# Nanobody substitutions against a cupin domain-containing protein

Our target was a cupin domain-containing protein from Paraburkholderia: MQLLSMTPRIFKSPQPADFSAFSPVPQPVGQPVTQTRSTSESVPAPGMQVGIWEATPGVWHRQVTKREYSYFIEGHCFFTPYDGEPIEIKAGDSVFFPENSLGIWDIREVTRKAYLIMD

We began with this nanobody, numbered sequentially along the chain: QVQLQESGGGLVQAGGSLRLSCAASGTDISKNVNGWYRQAPGKEREFVATIDSDGSTSYADSVKGRFTISRDNAKNTVYLQMNSLKPEDTAVYYCAVIRPGKKLSLYWGQGTQVTVSS

Predicted complex (target, then binder):
């Protein structure tokens, strides 16, 4: 039974305990190996995922194939599409990733983003 | 100018093997991350394997245990040994050089076709 709430959900600023443990990215490029952690929230909308994500410095292959909208809360990174130019991303920037936007993350500083991933 | 030239593609029966080569010029591959990527018709280019300057390797889950990346620094050449080939391995295979720096640079070869028949 899907129960759809009409009440808005607030996602408070995360405390350290709200995150998963750091884990290494699956397809790193060189050293250091990026570690990631995230919160995840259940939302009453099938096919949507929201949360806060955090990554340590390193280079790795992006694995998300779904559409994504992300607001970068802190940090500094580049995303290089396999067939495009590097995109520099700083705190305060937002990025929309179309479906199948694969490429390489280059995390220069600990980076945190609020994300919405959609089918 | 960085130039990458793939070779060794072709038609092979399922279960067979191929060895791809990527001759590089304009860069010293020993100082870069080198990689193989592939693109099947109607699909996006995907990661296959990388080899780091210290020799560390990484593989896509779909090829682990079947494919081996290596390089010969003296010949400035990167290899992909592909064993136990499956029809789903059919794609154009691209060599890539990932050069570290102030901005990460990504250089591509022209691609070589691999076709695996059942």
């Amino acid at each position: 039974m899907q129960l759809l709430s009409m009440t808005p959900r607030i996602f408070k600023s995360p405390q350290p305990a709200d995150f998963s443990a750091f884990s290494p990215v699956p397809q790193p490029v060189g050293q250091p190996v990026t570690q990631t952690r995230s919160t995840s929230e259940s939302v009453p909308a099938p096919g949507m995922q929201v949360g806060i994500w955090e990554a340590t410095p390193g280079v790795w292959h992006r694995q998300v194939t779904k559409r994504e909208y992300s607001y970068f809360i802190e940090g500094h990174c580049f995303f290089t599409p396999y067939d495009g130019e590097p995109i520099e991303i700083k705190a305060g920037d937002s990025v929309f990733f179309p479906e199948n936007s694969l490429g390489i993350w280059d995390i220069r500083e600990v980076t945190r983003k609020a994300y919405l991933i959609m089918d | 100018q960085v130039q990458l030239q793939e070779s060794g593609g072709g038609l092979v029966q399922a279960g067979g093997s191929l060895r791809l080569s990527c001759a590089a010029s304009g860069t010293d591959i020993s100082k870069n991350v080198n990689g193989w990527y592939r693109q099947a018709p109607g699909k996006e280019r995907e990661f296959v394997a990388t080899i780091d300057s210290d020799g560390s390797t990484s593989y896509a889950d779909s090829v682990k245990g079947r494919f081996t990346i290596s390089r010969d620094n003296a010949k400035n050449t990167v290899y992909l040994q592909m064993n136990s080939l499956k029809p789903e391995d059919t794609a154009v295979y691209y060599c890539a050089v990932i050069r570290p720096g102030k901005k990460l640079s990504l250089y591509w070869g022209q691609g070589t076709q691999v076709t695996v028949s059942s």

Every structure and every effect on binding you will meet here was predicted by computer, not measured.

## Isoleucine in place of Lys31

The first variant put isoleucine in place of Lys31, a CDR1 residue with no stable contact to the target. Predicted affinity hardly moved. Isoleucine found no partner either, which is probably why trading a charge for a hydrophobic group mattered so little. The starting design remained our baseline.

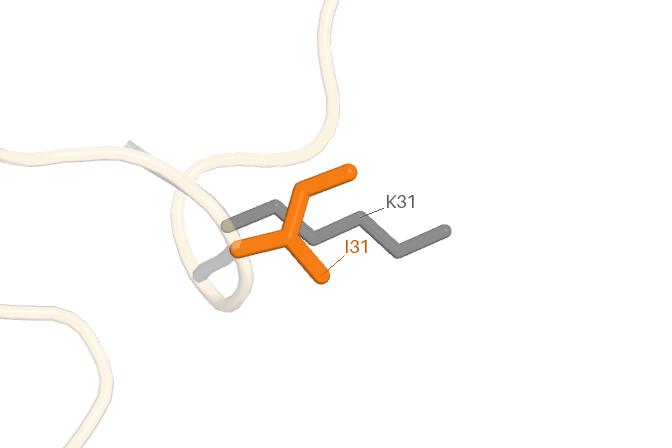
Isoleucine (orange) in place of Lys31 (gray), with no target residue, blue in these close-ups, near enough to draw. Only one of the repeated predictions is pictured each time, with dashes for its possible hydrogen bonds; the text follows the consensus of the predictions, so the two can differ.

## Asparagine in place of Leu106

In CDR3, Leu106 lay against the target's Ile104. With asparagine in its place, predicted affinity fell sharply, and the calculation could no longer position the nanobody reliably. A polar amide is a poor partner for isoleucine, so I infer that this hydrophobic pairing helped anchor the complex. Leucine stayed.

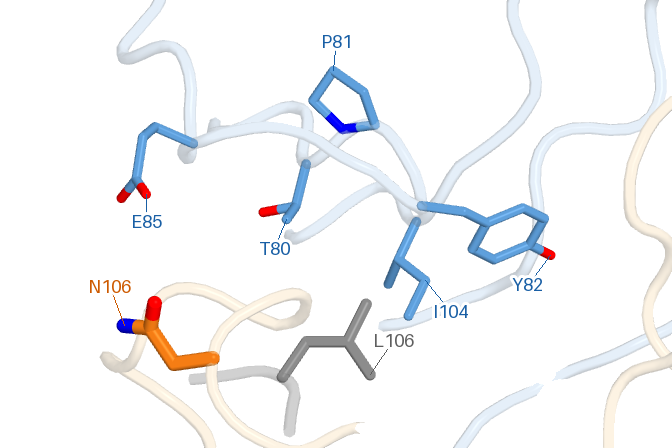
Asparagine in place of Leu106, overlaid on the earlier pose, with target Thr80, Tyr82 and Ile104.

## Asparagine in place of Ser56

Next came asparagine in place of Ser56, which sat in CDR2 without consistently touching the target. The calculation favored this variant, and it became the baseline. The longer side chain just reached the target's Gln31. Two amides are compatible neighbors, but so faint a contact is a thin explanation.

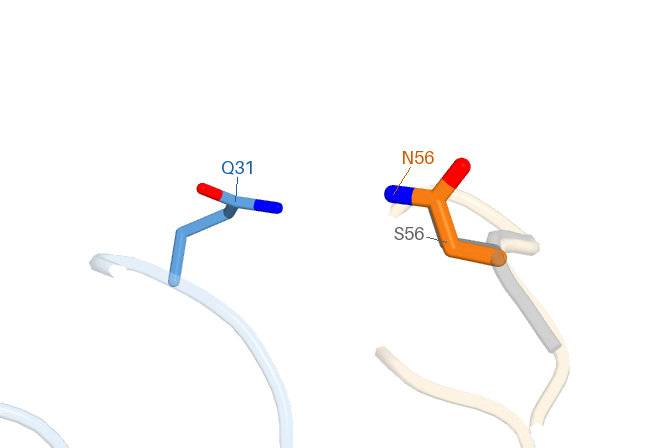
Asparagine in place of Ser56, beside target Gln31.

## Histidine in place of Asn56

What about histidine in place of that new Asn56, at the edge of the target's Gln31? The calculation rated the two about equally. Histidine brushed Gln31 just as asparagine had, apparently adding nothing with its ring, and we kept asparagine.

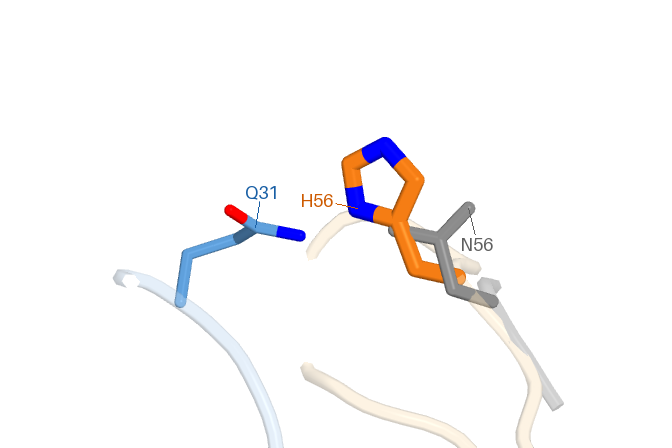
Histidine in place of Asn56, beside target Gln31.

## Valine in place of Asn56

Valine in place of Asn56 put a nonpolar group where the amide had grazed the target's Gln31. Predicted affinity held level. Valine made no lasting contact, while the binder's Leu106 picked up target Thr80. So touching Gln31 seemed dispensable here, and the contacts left asparagine's advantage over serine unexplained. Asn56 carried on.

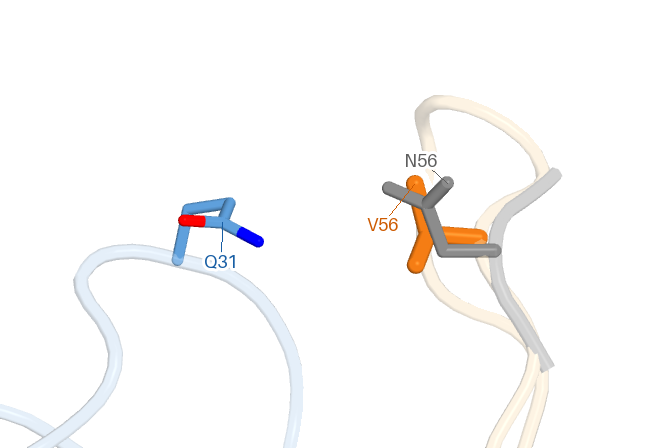
Valine in place of Asn56, with target Gln31.

## Tyrosine in place of Asp52

Asp52, also in CDR2, rested on Gly30 in a target loop. The variant with tyrosine in its place was expected to be a much weaker binder, and no dependable pose emerged. Glycine lets a neighbor come right up to the backbone, and there may have been no room for an aromatic ring. We retained aspartate.

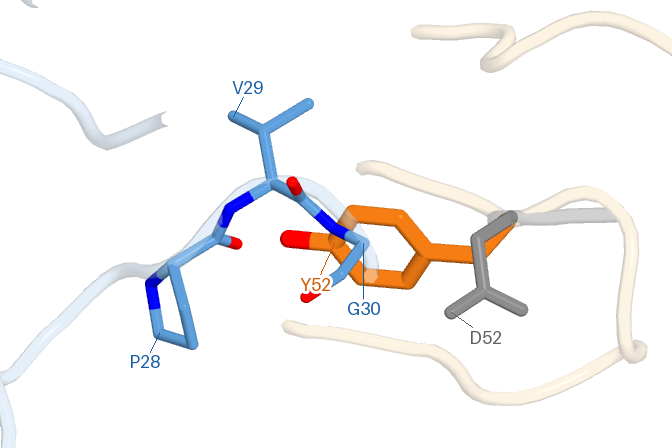
Tyrosine in place of Asp52, overlaid on the earlier pose, with target Pro28, Val29 and Gly30.

## Methionine in place of Ser58

Further along CDR2, we had methionine in place of Ser58, which lightly touched the target's Gln27 and Pro28. The calculation strongly disfavored it, so serine remained. Methionine did settle against Pro28, a reasonable hydrophobic match, and the contacts did not account for the loss. Notice that a new contact need not mean a better prediction.

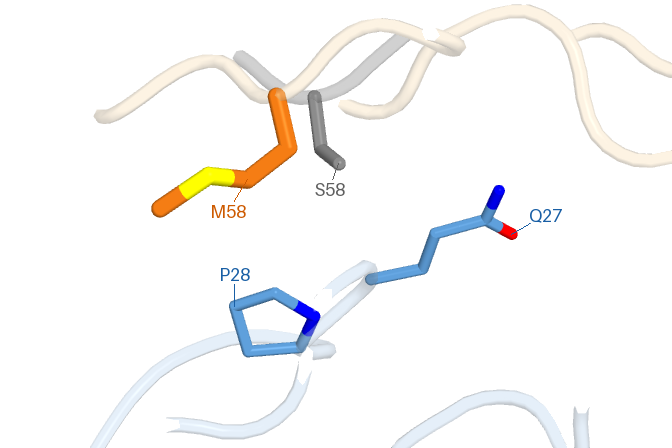
Methionine in place of Ser58, with target Gln27 and Pro28.

## Arginine in place of Pro100

Back in CDR3, arginine went in place of Pro100, which had no regular partner on the target. Predicted affinity rose, giving us a new baseline.

Arginine lay against the target's Val59, Asp106 and Arg108, formed a salt bridge with Asp106 and hydrogen-bonded to the backbone of Ile107. The binder's Leu104 also gained target Thr80. Arginine's length and charged tip suited this strand surface, and those gains presumably outweighed two like-charge approaches: Arg100 near target Arg108, and the binder's Glu44 near target Asp83.

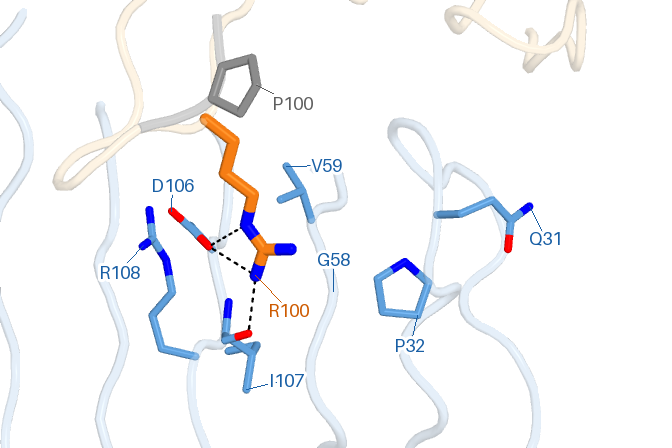
Arginine in place of Pro100, with target Val59, Asp106, Ile107 and Arg108.

## Tryptophan in place of Thr50

Thr50 in CDR2 only skimmed the target's Pro28 and His61. With tryptophan in its place, predicted affinity was essentially unchanged.

The indole covered target Pro28, Val29 and Gly30 and hydrogen-bonded to the Pro28 backbone. Among other shifts, though, the binder's Asp52 came off Gly30, and Arg100 stopped resting on target Arg108. Gains and losses may have canceled, and threonine stayed.

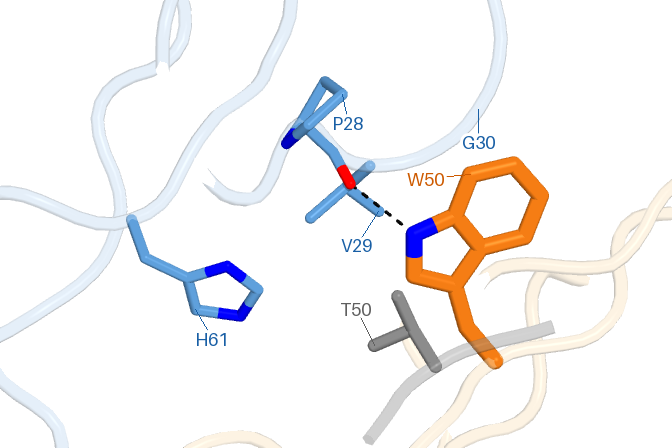
Tryptophan in place of Thr50, with target Pro28, Val29, Gly30 and His61.

## Phenylalanine in place of Ile98

Now consider phenylalanine in place of Ile98, a CDR3 residue nestled against the target's Val29. Predicted affinity fell, and we kept isoleucine.

The ring met target Ile104 instead, as did the binder's Leu104. Meanwhile Arg100 lost its packing on target Asp106, Leu104 left target Thr80, and Leu106 left target Tyr82. The larger side chain seems to have disturbed the seating of the whole loop.

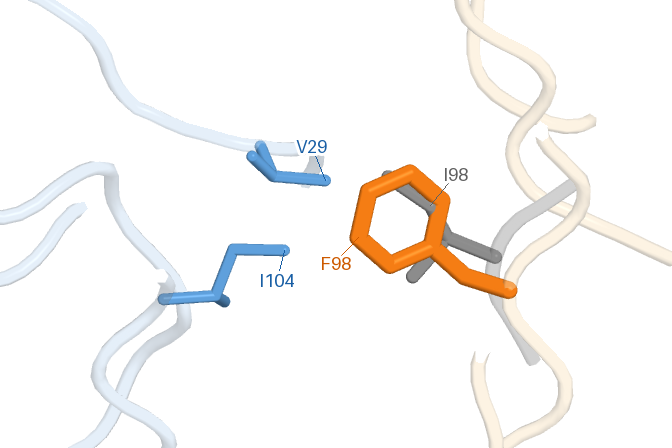
Phenylalanine in place of Ile98, with target Val29 and Ile104.

## Glutamate in place of Lys102

Glutamate in place of Lys102 reversed a CDR3 charge in marginal contact with the target's Phe78 and Arg108. The calculation showed no real preference. You might have expected attraction to Arg108, but glutamate merely grazed the same residues and formed no salt bridge, likely being too peripheral. Lysine was retained.

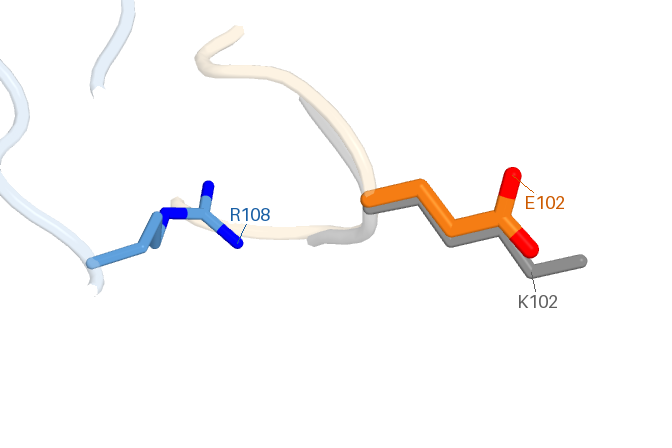
Glutamate in place of Lys102, with target Arg108.

## Glutamate in place of Leu104

The binder's Leu104, in CDR3, sat on the target's Val59, Thr80 and Asp106. Glutamate in its place sent predicted affinity steeply down, leaving the baseline as it was.

Glutamate ended up against target Pro86. The binder's Tyr37 lost its hydrogen bond to target His61, Lys103 left target Phe78, and Arg100 came off target Arg108. A carboxylate was plausibly unwelcome on a partly hydrophobic patch that already held the negative Asp106.

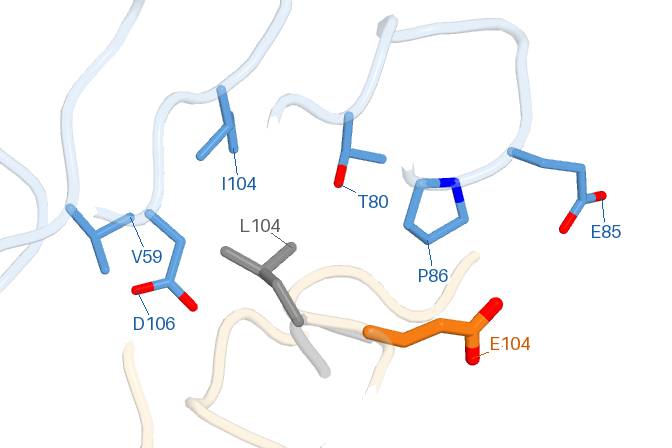
Glutamate in place of Leu104, with target Val59, Thr80, Pro86 and Asp106.

## Tyrosine in place of Gly101

Gly101 in CDR3 used its backbone to hydrogen-bond to the target's Arg108. With tyrosine in its place, the nanobody was expected to be a weaker binder.

That bond disappeared, tyrosine scarcely reached Arg108, and the binder's Arg100 no longer lay against it. A new backbone hydrogen bond from the binder's Tyr59 to target Gln27 evidently did not compensate. Glycine may permit a loop shape that tyrosine resists, and it stayed.

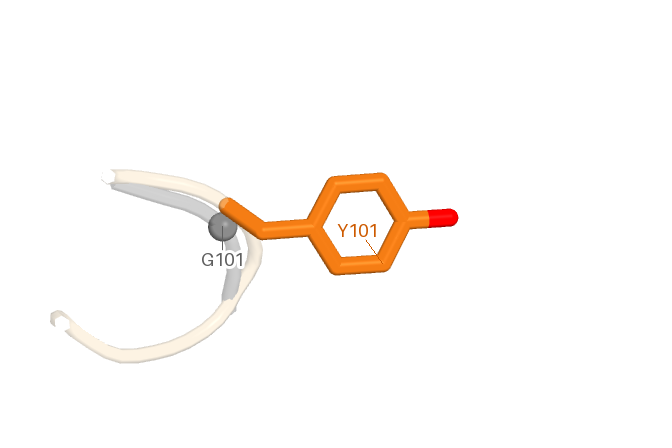
Tyrosine in place of Gly101, with no target residue near enough to draw.

## Tyrosine in place of Asp52, with Arg100 present

Tyrosine in place of Asp52 came up again, now on the baseline carrying Arg100, with aspartate still lying on the target's Gly30. The calculation heavily disfavored it once more and gave no trustworthy pose. The CDR3 substitution had not rescued it, consistent with a local problem of fit. Aspartate remained.

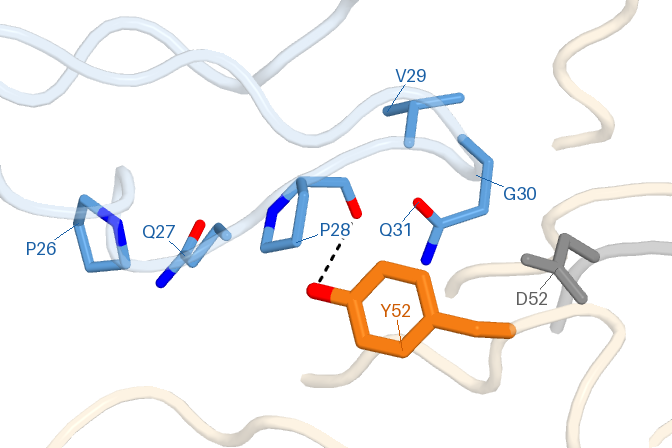
Tyrosine in place of Asp52, with target residues Pro26 through Gln31.

## Glycine in place of Ser58

Glycine in place of Ser58 removed a side chain that by now brushed the target's Pro26, Gln27 and Pro28. Predicted affinity stayed about where it was. Glycine kept none of those contacts, suggesting that serine contributed little, and the baseline did not change.

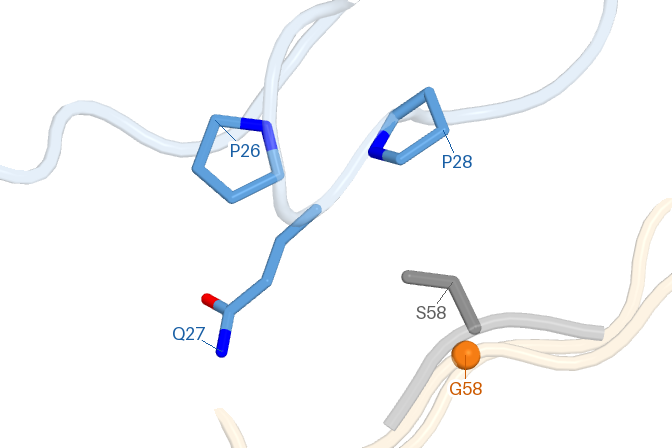
Glycine in place of Ser58, with target Pro26, Gln27 and Pro28.

## Phenylalanine in place of Tyr59

Next door in CDR2, Tyr59 made glancing contact with the target's Gln27. The calculation was indifferent to phenylalanine in its place. The same light touch persisted, so the hydroxyl appeared to be doing little at the interface. We stayed with tyrosine.

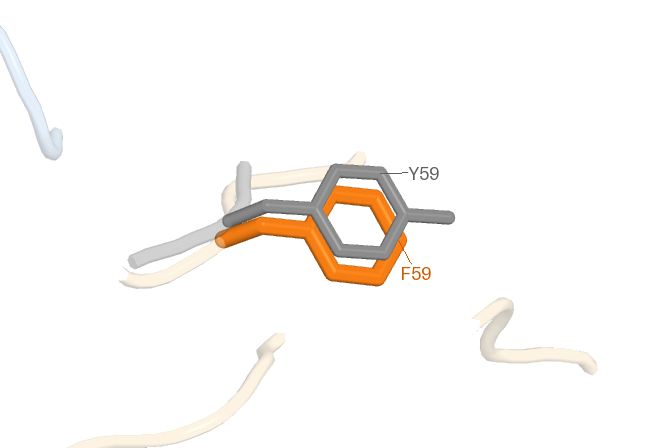
Phenylalanine in place of Tyr59, with no target residue near enough to draw.

## Tyrosine in place of Ser58

Then came tyrosine in place of Ser58, at the fringe of the target's Pro26, Gln27 and Pro28. This variant was expected to be a stronger binder and took over as the baseline.

Tyrosine spread across the target's Pro28, Val29, Gly30 and Val33 and hydrogen-bonded to Gln31. The binder's Thr50 and Asp52 gained hydrogen bonds to the backbones of target Val29 and Gln31, respectively, although Arg45 left target Tyr82. Why tyrosine, when glycine was neutral and methionine costly? Perhaps a flat ring with a polar tip fitted the loop as a flexible chain could not, though methionine was tried before Arg100 arrived.

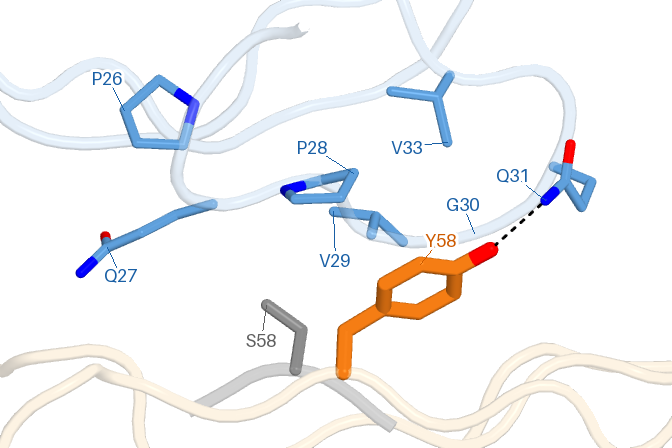
Tyrosine in place of Ser58, with target Pro28, Val29, Gly30, Gln31 and Val33.

## The resulting design

The best design carried Asn56, Tyr58 and Arg100. Its interface was modelled with confidence, and it was expected to be a far stronger binder than the start: QVQLQESGGGLVQAGGSLRLSCAASGTDISKNVNGWYRQAPGKEREFVATIDSDGNTYYADSVKGRFTISRDNAKNTVYLQMNSLKPEDTAVYYCAVIRRGKKLSLYWGQGTQVTVSS

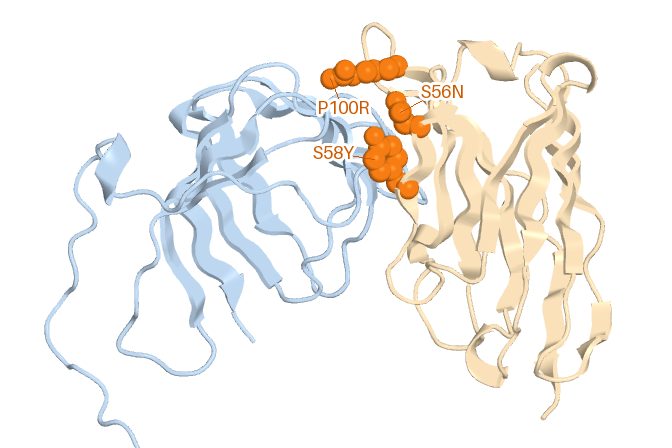
The final complex, with the target pale blue, the binder pale orange and the substituted side chains as orange spheres.

## What this target wants from a binder

Let me leave you with what the predictions favored. On the target's strands, they favored a long, positive side chain at binder position 100 to pair with target Asp106, and glycine at 101 for its backbone bond to Arg108. They preferred aliphatic residues nearby: Ile98 on target Val29 and Ile104, Leu104 on target Thr80 and Asp106, and Leu106 on target Tyr82 and Ile104.

Along the target loop from Pro28 to Val33, they favored tyrosine at binder position 58, with compact Thr50 and Asp52 bonding to the backbone. The binder's Tyr37, Phe47 and Trp108 supplied aromatic contacts around target His61 and Tyr82, though we never varied them. Binder positions 31, 59 and 102 tolerated the substitutions tried, and at 56, histidine and valine did about as well as asparagine.

The predictions argued against polar or acidic replacements for the binder's Leu104 and Leu106, aromatic rings at 52, 98 and 101, and methionine at 58.